Swapping side chains in a minibinder for a cytochrome b5 heme-binding domain

This site poses a mixed chemical problem: aromatic rings and other greasy side chains lie close to lysines and arginines, so a binder meets both nonpolar surface and positive charge. The target is a cytochrome b5 heme-binding domain-containing protein from Eutetramitia, possibly just one domain of it. All structures here, and all verdicts on binding, come from computation rather than measurement.

Target sequence: MEQQQATDLSNQPIPDVYFTMEDLAQHKGENDLPIWIGCNGLIFQVSEEKREMYAPGAGYSVFAGTDATRALAKSSLNAEDLQPYGSLEGLTEKELKTLKQWEDFYKKRYVIVGKIKL

Starting binder, 93 residues: EEEEEEEEEEFIEELEEEIDELIEEVADEDEDEFYALPFAKFLLNAIKKSKNALKYAKLIKEQVEKFKNGEMSVKEFRKFVKKLQKMEEEEEQ

Here is the predicted structure of the unmutated complex.
């Protein structure tokens, strides 16, 4: 099968540019702006096809425009689990594996726009 | 009551492991299946605090089994999980 494969972005370059949490917060999808998700130090821009998953009121909306590292690792939709932002402290081996699954999923499918400056 | 809590925890833990295995199977292949399965896991973690935790966990287990056996499409599974989330929110309010 040499024809078409979905684009795999796993080998994409990681831009050496940093964005603050305030910058992330401007990317919750308001006014048709892009939706950004922070995961394990990186910032991913959700594809246009999947932005509805993260839109206000949607199932994954709590992760839009923020550092979702801890909540993703903990498999939690509770906004309290977003903090402390970017910290891996206290995460179990199983939770770290879950975080890596999300990171790999995002790296394969979404453009990395930069790194989180905490 | 202590024995019931241990059985509930074991059931939920085993279900979570089953969902994790399914996620690993689809992680590189199907974006829609990937989004649907972790959402079930997120819901499972949310219901741990519910007085109806075992009830919801059993419903999730039943649908996960149907999904695993090819008896339920990704769209149907996603619809069920969304319905269950709504039921849990209403009962907890």
């Amino acid at each position: 099968m040499e024809q078409q494969q979905a684009t795999d972005l796993s080998n994409q370059p990681i831009p050496d540019v940093y964005f603050t949490m305030e910058d992330l917060a401007q990317h919750k999808g308001e006014n048709d702006l892009p939706i950004w998700i922070g995961c394990n130090g990186l910032i991913f821009q959700v594809s246009e096809e999947k932005r509805e998953m993260y839109a206000p009121g949607a199932g994954y909306s709590v992760f839009a425009g923020t550092d979702a590292t801890r909540a993703l690792a903990k498999s939690s939709l509770n906004a309290e689990d977003l903090q402390p932002y970017g910290s891996l402290e206290g995460l179990t081996e199983k939770e770290l594996k879950t975080l890596k699954q999300w990171e790999d999923f995002y790296k394969k499918r979404y453009v990395i726009v930069g790194k989180i400056k905490l | 009551e202590e024995e019931e809590e241990e059985e509930e925890e074991e059931f939920i833990e085993e279900l979570e492991e089953e969902i994790d295995e399914l996620i690993e199977e689809v992680a590189d292949e199907d974006e829609d299946e990937f989004y649907a399965l972790p959402f079930a896991k997120f819901l499972l973690n949310a219901i741990k605090k519910s007085k109806n935790a075992l009830k919801y966990a059993k419903l999730i287990k039943e649908q996960v089994e149907k999904f695993k056996n090819g008896e339920m499409s990704v769209k149907e599974f996603r619809k069920f999980v969304k319905k269950l989330q709504k039921m849990e929110e209403e009962e907890e309010q």

At the start, the binder's second helix lays Phe34, Tyr35, Pro38, Phe39 and Phe42 across a target patch that includes Tyr60, Trp102 and Phe105. Binder Asp20, Glu24 and Asp32 pair with target Lys94, Lys97 and Lys50, respectively. Each mutant is built from, and compared with, the best design so far, called the working design. Swaps are always in the binder.

The mutant p.Gln63His is predicted to be neutral and is not kept. Neither side chain at this third-helix position makes steady contact with the target.

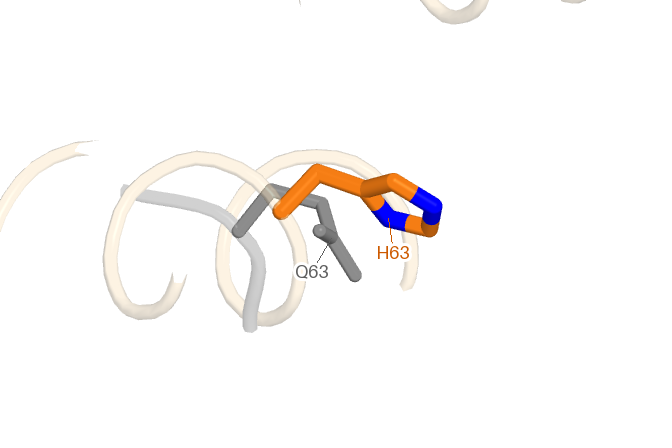
The p.Gln63His swap, with no target residue near enough to draw; close-ups show old side chains in gray, new ones in orange and target residues in blue. Only one of the repeated predictions is pictured each time, with dashes for its possible hydrogen bonds; the description keeps to bonds found in a majority of the models.

With p.Glu29Asp + p.Phe39Tyr + p.Lys41Arg, the modelled interaction gets weaker. Tyr39 still rests against target Gly59, Tyr60 and Leu77 but lacks the backbone hydrogen bond to Tyr60. Arg41 keeps the hydrogen bond to target Ser75 and drops the one to Thr98, while loop position 29 remains marginal. The lost bonds may be the cost, though no swap is isolated.

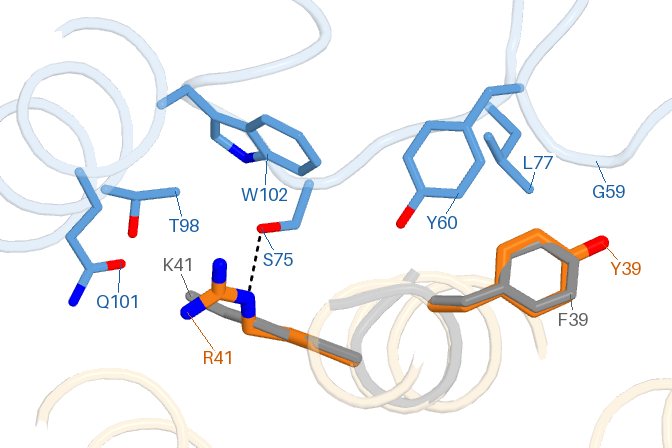
The p.Phe39Tyr and p.Lys41Arg swaps with target Tyr60, Ser75, Leu77 and Thr98.

The mutant p.Asp20Phe + p.Phe34His is expected to be a much weaker binder. The swaps remove a salt bridge to target Lys94 and make the ring that lay on target Trp102 and Phe105 more polar. The mutant cannot be placed reliably, so its contacts are unknown.

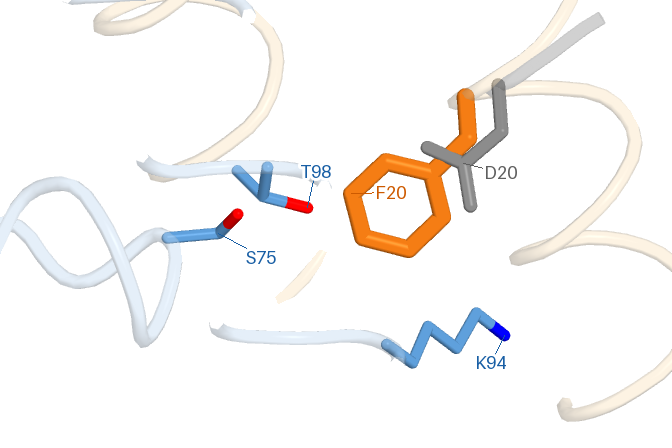
The p.Asp20Phe swap, laid onto the earlier pose, with target Ser75, Lys94 and Thr98.

For p.Glu24Asp + p.Phe42Met, the modelled interface improves, and this becomes the working design. The shorter Asp24 keeps the salt bridge to target Lys97 and adds a hydrogen bond to Gln101. Met42 nestles among target Tyr60, Phe63, Ser75, Leu77 and Trp102, giving up only Ser76. Binder Ala27 loses its backbone hydrogen bond to target Arg109. The new bond or methionine's flexible fit could each explain the gain.

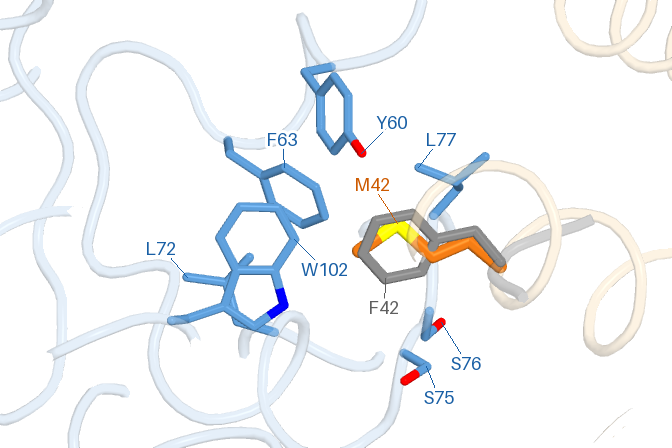
The p.Phe42Met swap with target Tyr60, Phe63, Ser75, Leu77 and Trp102.

The combination p.Tyr35Asp + p.Phe39Tyr + p.Leu59Glu is predicted to be strongly deleterious. Tyr35 lay among target Met53, Tyr54, Tyr60, Trp102 and Phe105, hydrogen bonding to Tyr54, Tyr110 and, through a backbone link, Tyr60. Asp35 offers only contact with Phe105 and a salt bridge to target Lys50. Tyr39 trades target Gly59, Leu77 and its Tyr60 bond for Met53, binder Glu31 loses its bond to Tyr110, and position 59 stays off the interface. Emptying the aromatic pocket is a likely, though not isolated, cause.

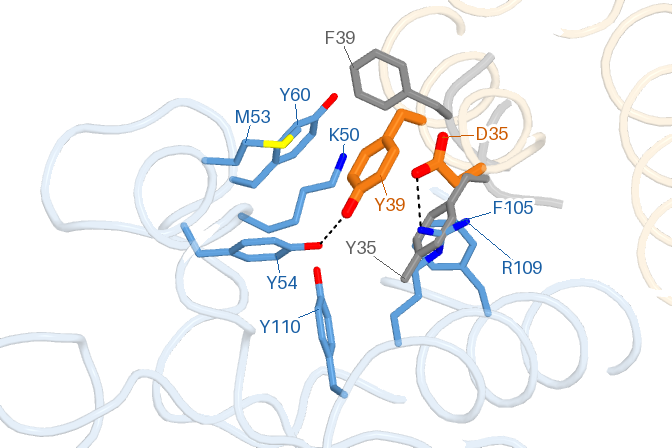
The p.Tyr35Asp and p.Phe39Tyr swaps, with the old binder laid onto the new pose, near target Lys50, Met53, Tyr60 and Phe105.

With p.Met42Tyr + p.Lys82Arg + p.Gln85Met, predicted binding holds level, and the working design stays. Tyr42 reaches target Tyr60, Ser75 and Leu77 but misses Phe63 and Trp102, and the fourth-helix swaps make no steady contact. Binder Phe39 loses its Tyr60 bond. Perhaps in compensation, Ala27 regains its Arg109 bond and binder Arg78 moves away from the like-charged target Lys50.

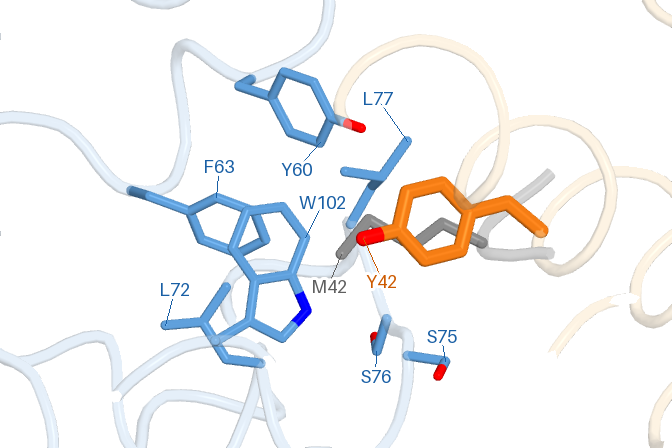
The p.Met42Tyr swap with target Tyr60, Phe63, Ser75, Leu77 and Trp102.

The mutant p.Lys41Asp is predicted to be very harmful. Lysine's long chain lay against target Ser75, which aspartate only grazes. That small change hardly explains so large an effect, although aspartate's poor helix propensity and reversed charge may contribute.

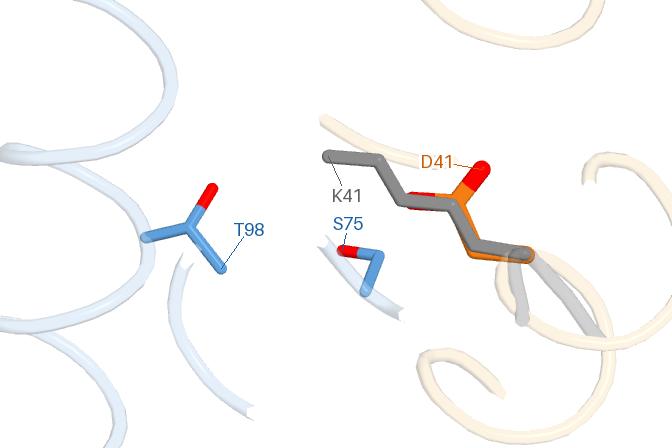
The p.Lys41Asp swap with target Ser75 and Thr98.

With p.Pro38Gln, the modelled interaction gets stronger, and the swap is carried forward. Both residues contact target Trp102, so the benefit may lie in the backbone: glutamine restores the amide hydrogen that proline denies the middle of a helix. Binder Arg78 also leaves the vicinity of target Lys50.

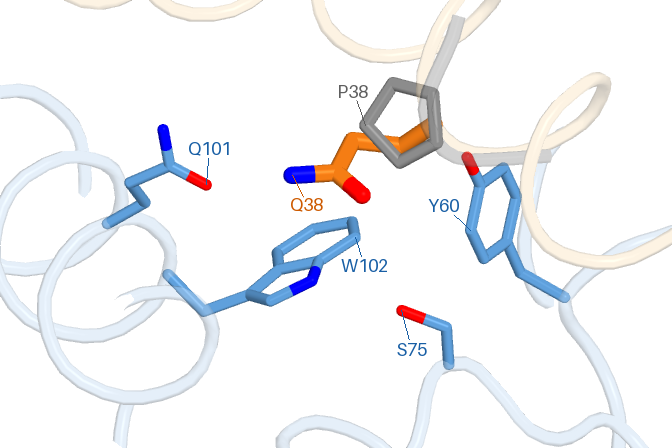
The p.Pro38Gln swap with target Tyr60, Ser75, Gln101 and Trp102.

The mutant p.Phe34Lys is predicted to be harmless but no better, and is set aside. Lysine loses target Trp102 yet still lies along Phe105, so its long hydrocarbon stem may partly stand in for the ring.

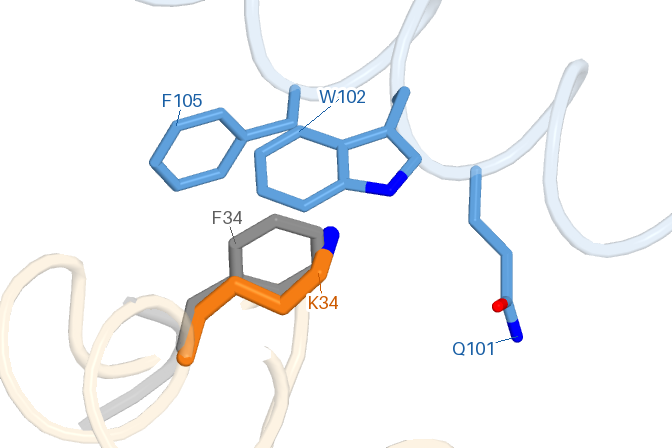
The p.Phe34Lys swap with target Gln101, Trp102 and Phe105.

For p.Phe34Ser + p.Tyr35Gly + p.Met42His, the modelled interface deteriorates sharply, and no dependable pose emerges. The swaps strip the rings that covered target Trp102 and Phe105, put helix-weakening glycine at 35, and place a polar ring where methionine met target Phe63 and Leu77. Their effects cannot be separated.

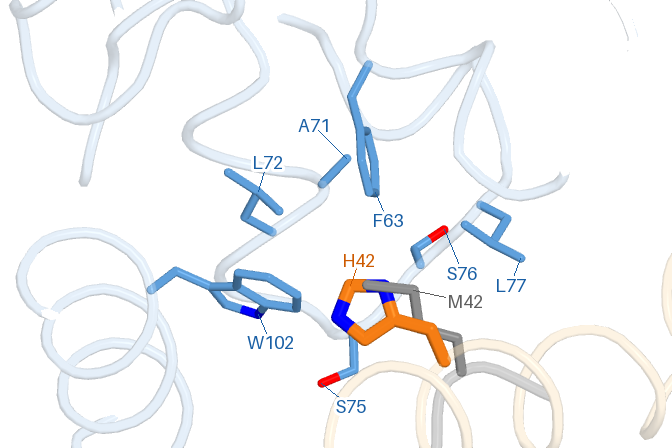
The p.Met42His swap with target Phe63, Leu72, Leu77 and Trp102.

The mutant p.Asp28Gly leaves the modelled interaction about as strong and is not adopted. Asp28's salt bridge to target Lys108 goes, but neighbouring binder Glu29 takes it over. Both Gly28 and Glu29 form backbone hydrogen bonds to target Arg109, and Phe34 gains target Gln101. The loop seems able to rearrange around the loss.

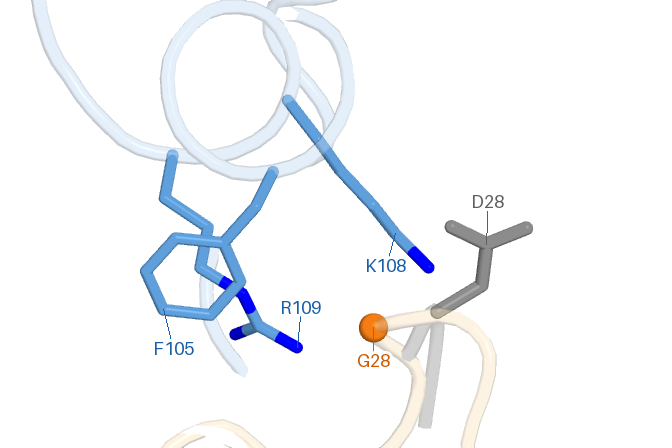
The p.Asp28Gly swap with target Phe105, Lys108 and Arg109.

The mutant p.Glu31Ser + p.Phe34Gln + p.Asn45Glu is expected to be a far weaker binder. Glu31 lay against target Lys50, Phe105 and Arg109 and hydrogen bonded to Tyr110, whereas serine merely brushes Phe105 and Arg109. Gln34 keeps Phe105 but loses Trp102. Glu45, lacking asparagine's amide donor, loses the bond to the backbone of target Ser75. These losses may add up.

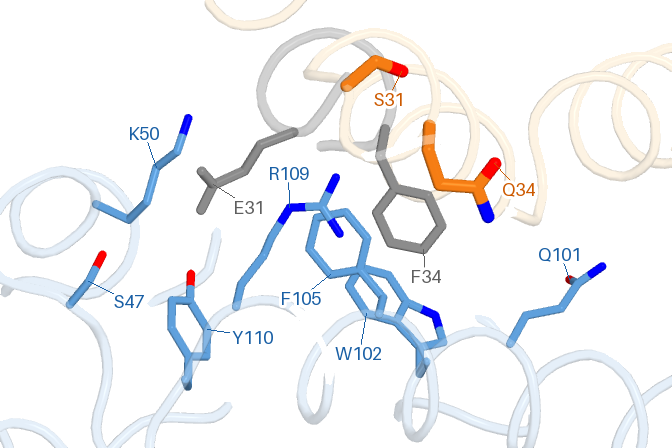
The p.Glu31Ser and p.Phe34Gln swaps with target Lys50, Trp102, Phe105, Arg109 and Tyr110.

Together, p.Asp24Gln + p.Asp28Tyr + p.Gln38Leu are predicted to be deleterious. Gln24 forfeits the salt bridge to target Lys97 and the hydrogen bond to Gln101. Tyr28 exchanges the Lys108 salt bridge for contact with target Asp104 and backbone bonds to Lys108 and Arg109, while Leu38 still meets Trp102. Removing acids from beside target lysines is a plausible cause.

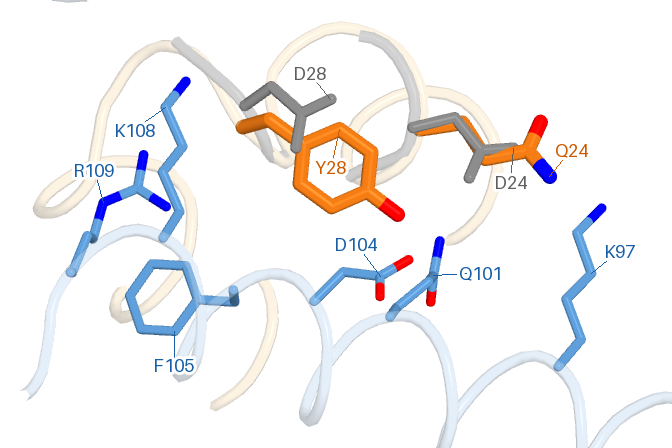
The p.Asp28Tyr and p.Asp24Gln swaps with target Lys97, Gln101, Asp104, Lys108 and Arg109.

The pair p.Asp28Gly + p.Arg78Ile is predicted to be neutral and is not retained. Again Gly28 bonds to target Arg109, Glu29 picks up Lys108 and Phe34 reaches Gln101. Ile78 loses arginine's contact with target Met53 at no evident cost.

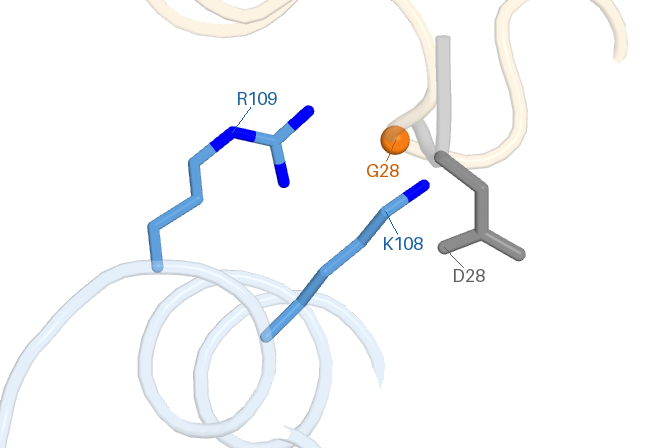
The p.Asp28Gly swap with target Lys108 and Arg109.

With p.Asp32Glu + p.Tyr35Trp, the modelled interaction gets weaker. Glu32 preserves the salt bridge to target Lys50, which points suspicion at position 35. Tryptophan touches only target Met53 and Tyr60 and makes none of tyrosine's hydrogen bonds, suggesting that a larger ring without the hydroxyl fits poorly. New contacts from binder Glu31 to Arg109 and Phe34 to Gln101 do not make up the difference.

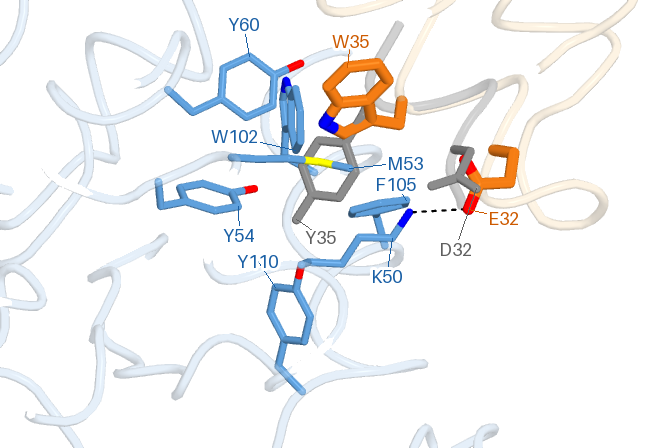
The p.Tyr35Trp and p.Asp32Glu swaps with target Lys50, Met53, Tyr54, Tyr60 and Tyr110.

The mutant p.Phe34Val is predicted to be harmful. Valine touches target Gln101 instead of Trp102 and Phe105, and the pose shifts. Binder Glu31 and Asp32 find salt bridges to target Lys108 and Arg109, but the Glu16 bridge to Lys94 and the Asp24 bond to Gln101 break. Unlike lysine, short, branched valine seems unable to reach Phe105.

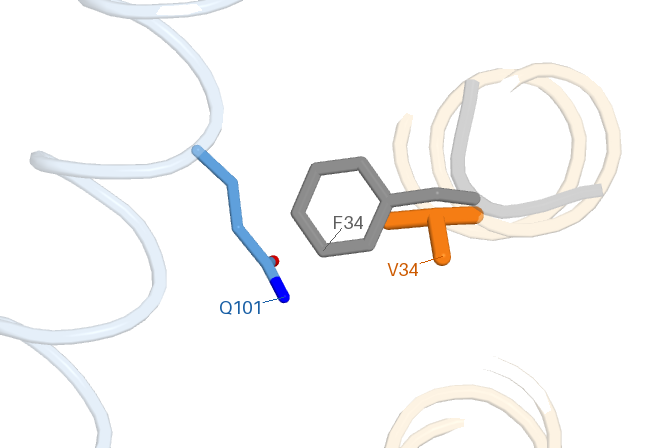
The p.Phe34Val swap, with the old binder laid onto the new pose, beside target Gln101.

The mutant p.Glu1Ser + p.Ala27Tyr + p.Lys82Phe is expected to be a stronger binder and becomes the working design. Tyr27 rests on target Gln101, replacing a backbone bond to Arg109 that Ala27 had recovered. Phe82 covers target Gly59, where lysine only skimmed Gly57 and Ala58, and Phe34 also gains Gln101. Position 1 makes no steady contact. The added rings probably bury more surface, even though binder Arg78 returns near target Lys50, but neither is tested alone.

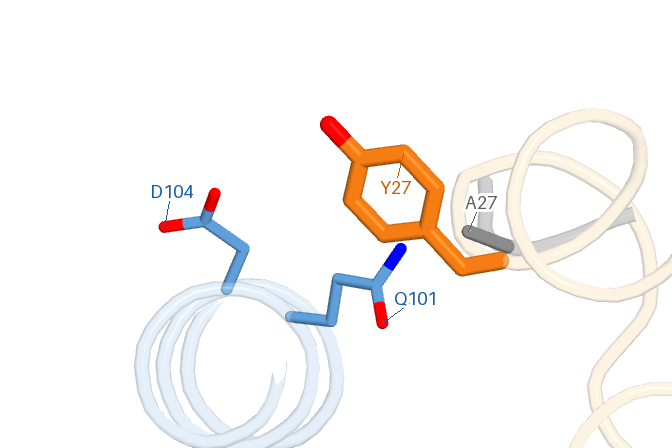
The p.Ala27Tyr swap with target Gln101 and Asp104.

For p.Glu9Lys + p.Glu31Pro, the modelled interface is about as good, so the working design stands. Pro31 keeps contact with target Lys50, Phe105 and Arg109 but loses the Tyr110 bond. Proline is probably tolerated because this is the start of the helix. Position 9 is off the interface, and Arg78 withdraws from Lys50.

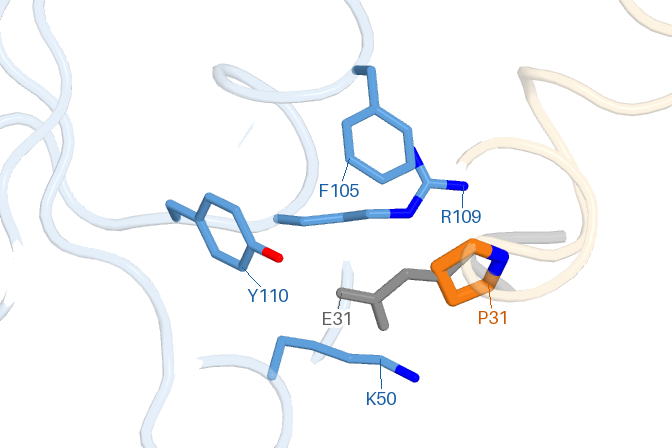
The p.Glu31Pro swap with target Lys50, Phe105, Arg109 and Tyr110.

The set p.Tyr27Asn + p.Glu31Pro + p.Ala46Met is predicted to be neutral and is not kept. Pro31 behaves as before, and Arg78 again leaves Lys50. Asn27 loses target Gln101, position 46 makes no steady contact, and binder Asp28 moves its backbone bond from target Lys108 to Arg109. The ring at 27 therefore looks dispensable, at least in this combination.

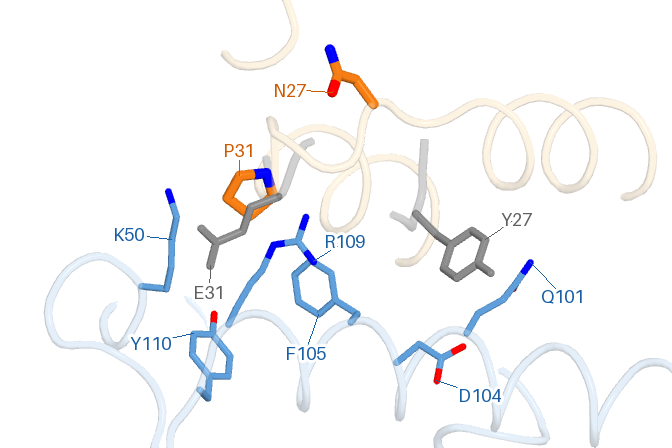
The p.Glu31Pro and p.Tyr27Asn swaps with target Lys50, Gln101, Phe105 and Arg109.

The best design overall carries p.Glu1Ser + p.Glu24Asp + p.Ala27Tyr + p.Pro38Gln + p.Phe42Met + p.Lys82Phe. It is expected to be a much stronger binder than the start, and its interface is modelled with confidence.

Final sequence: SEEEEEEEEEFIEELEEEIDELIDEVYDEDEDEFYALQFAKMLLNAIKKSKNALKYAKLIKEQVEKFKNGEMSVKEFRKFVFKLQKMEEEEEQ

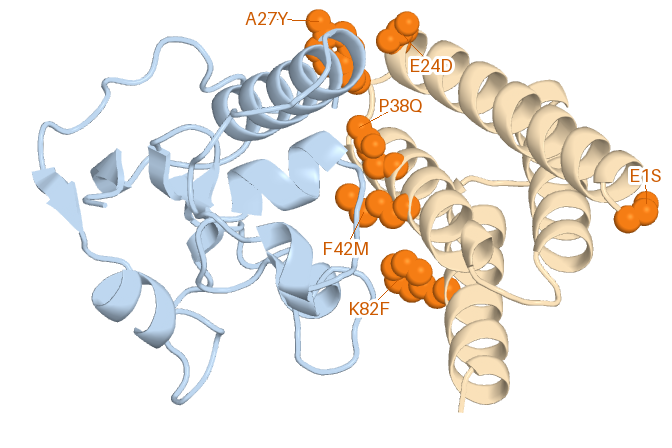
The final complex, with the target pale blue, the binder pale orange and side chains that differ from the start as orange spheres.

The predictions favor an interface carried by the binder's second helix. They favor tyrosine at 35, filling the target's aromatic pocket and bonding to Tyr54 and Tyr110, and phenylalanine at 39 against target Tyr60 and Leu77. Position 34 needs enough reach to cover target Phe105, as phenylalanine or lysine has. Glutamine suits 38, lysine 41 and asparagine 45, while 42 takes methionine or tyrosine and 31 glutamate or proline.

Around this core, the predictions favor binder acids at 16 and 20 for target Lys94, 24 for Lys97, 28 or 29 for Lys108 and 32 for Lys50, with possible help from rings at 27 and 82. They disfavor proline at 38, aspartate at 41 and valine at 34. Replacing Tyr35 or putting tyrosine at 39 also looks best avoided, although those swaps appear only alongside others.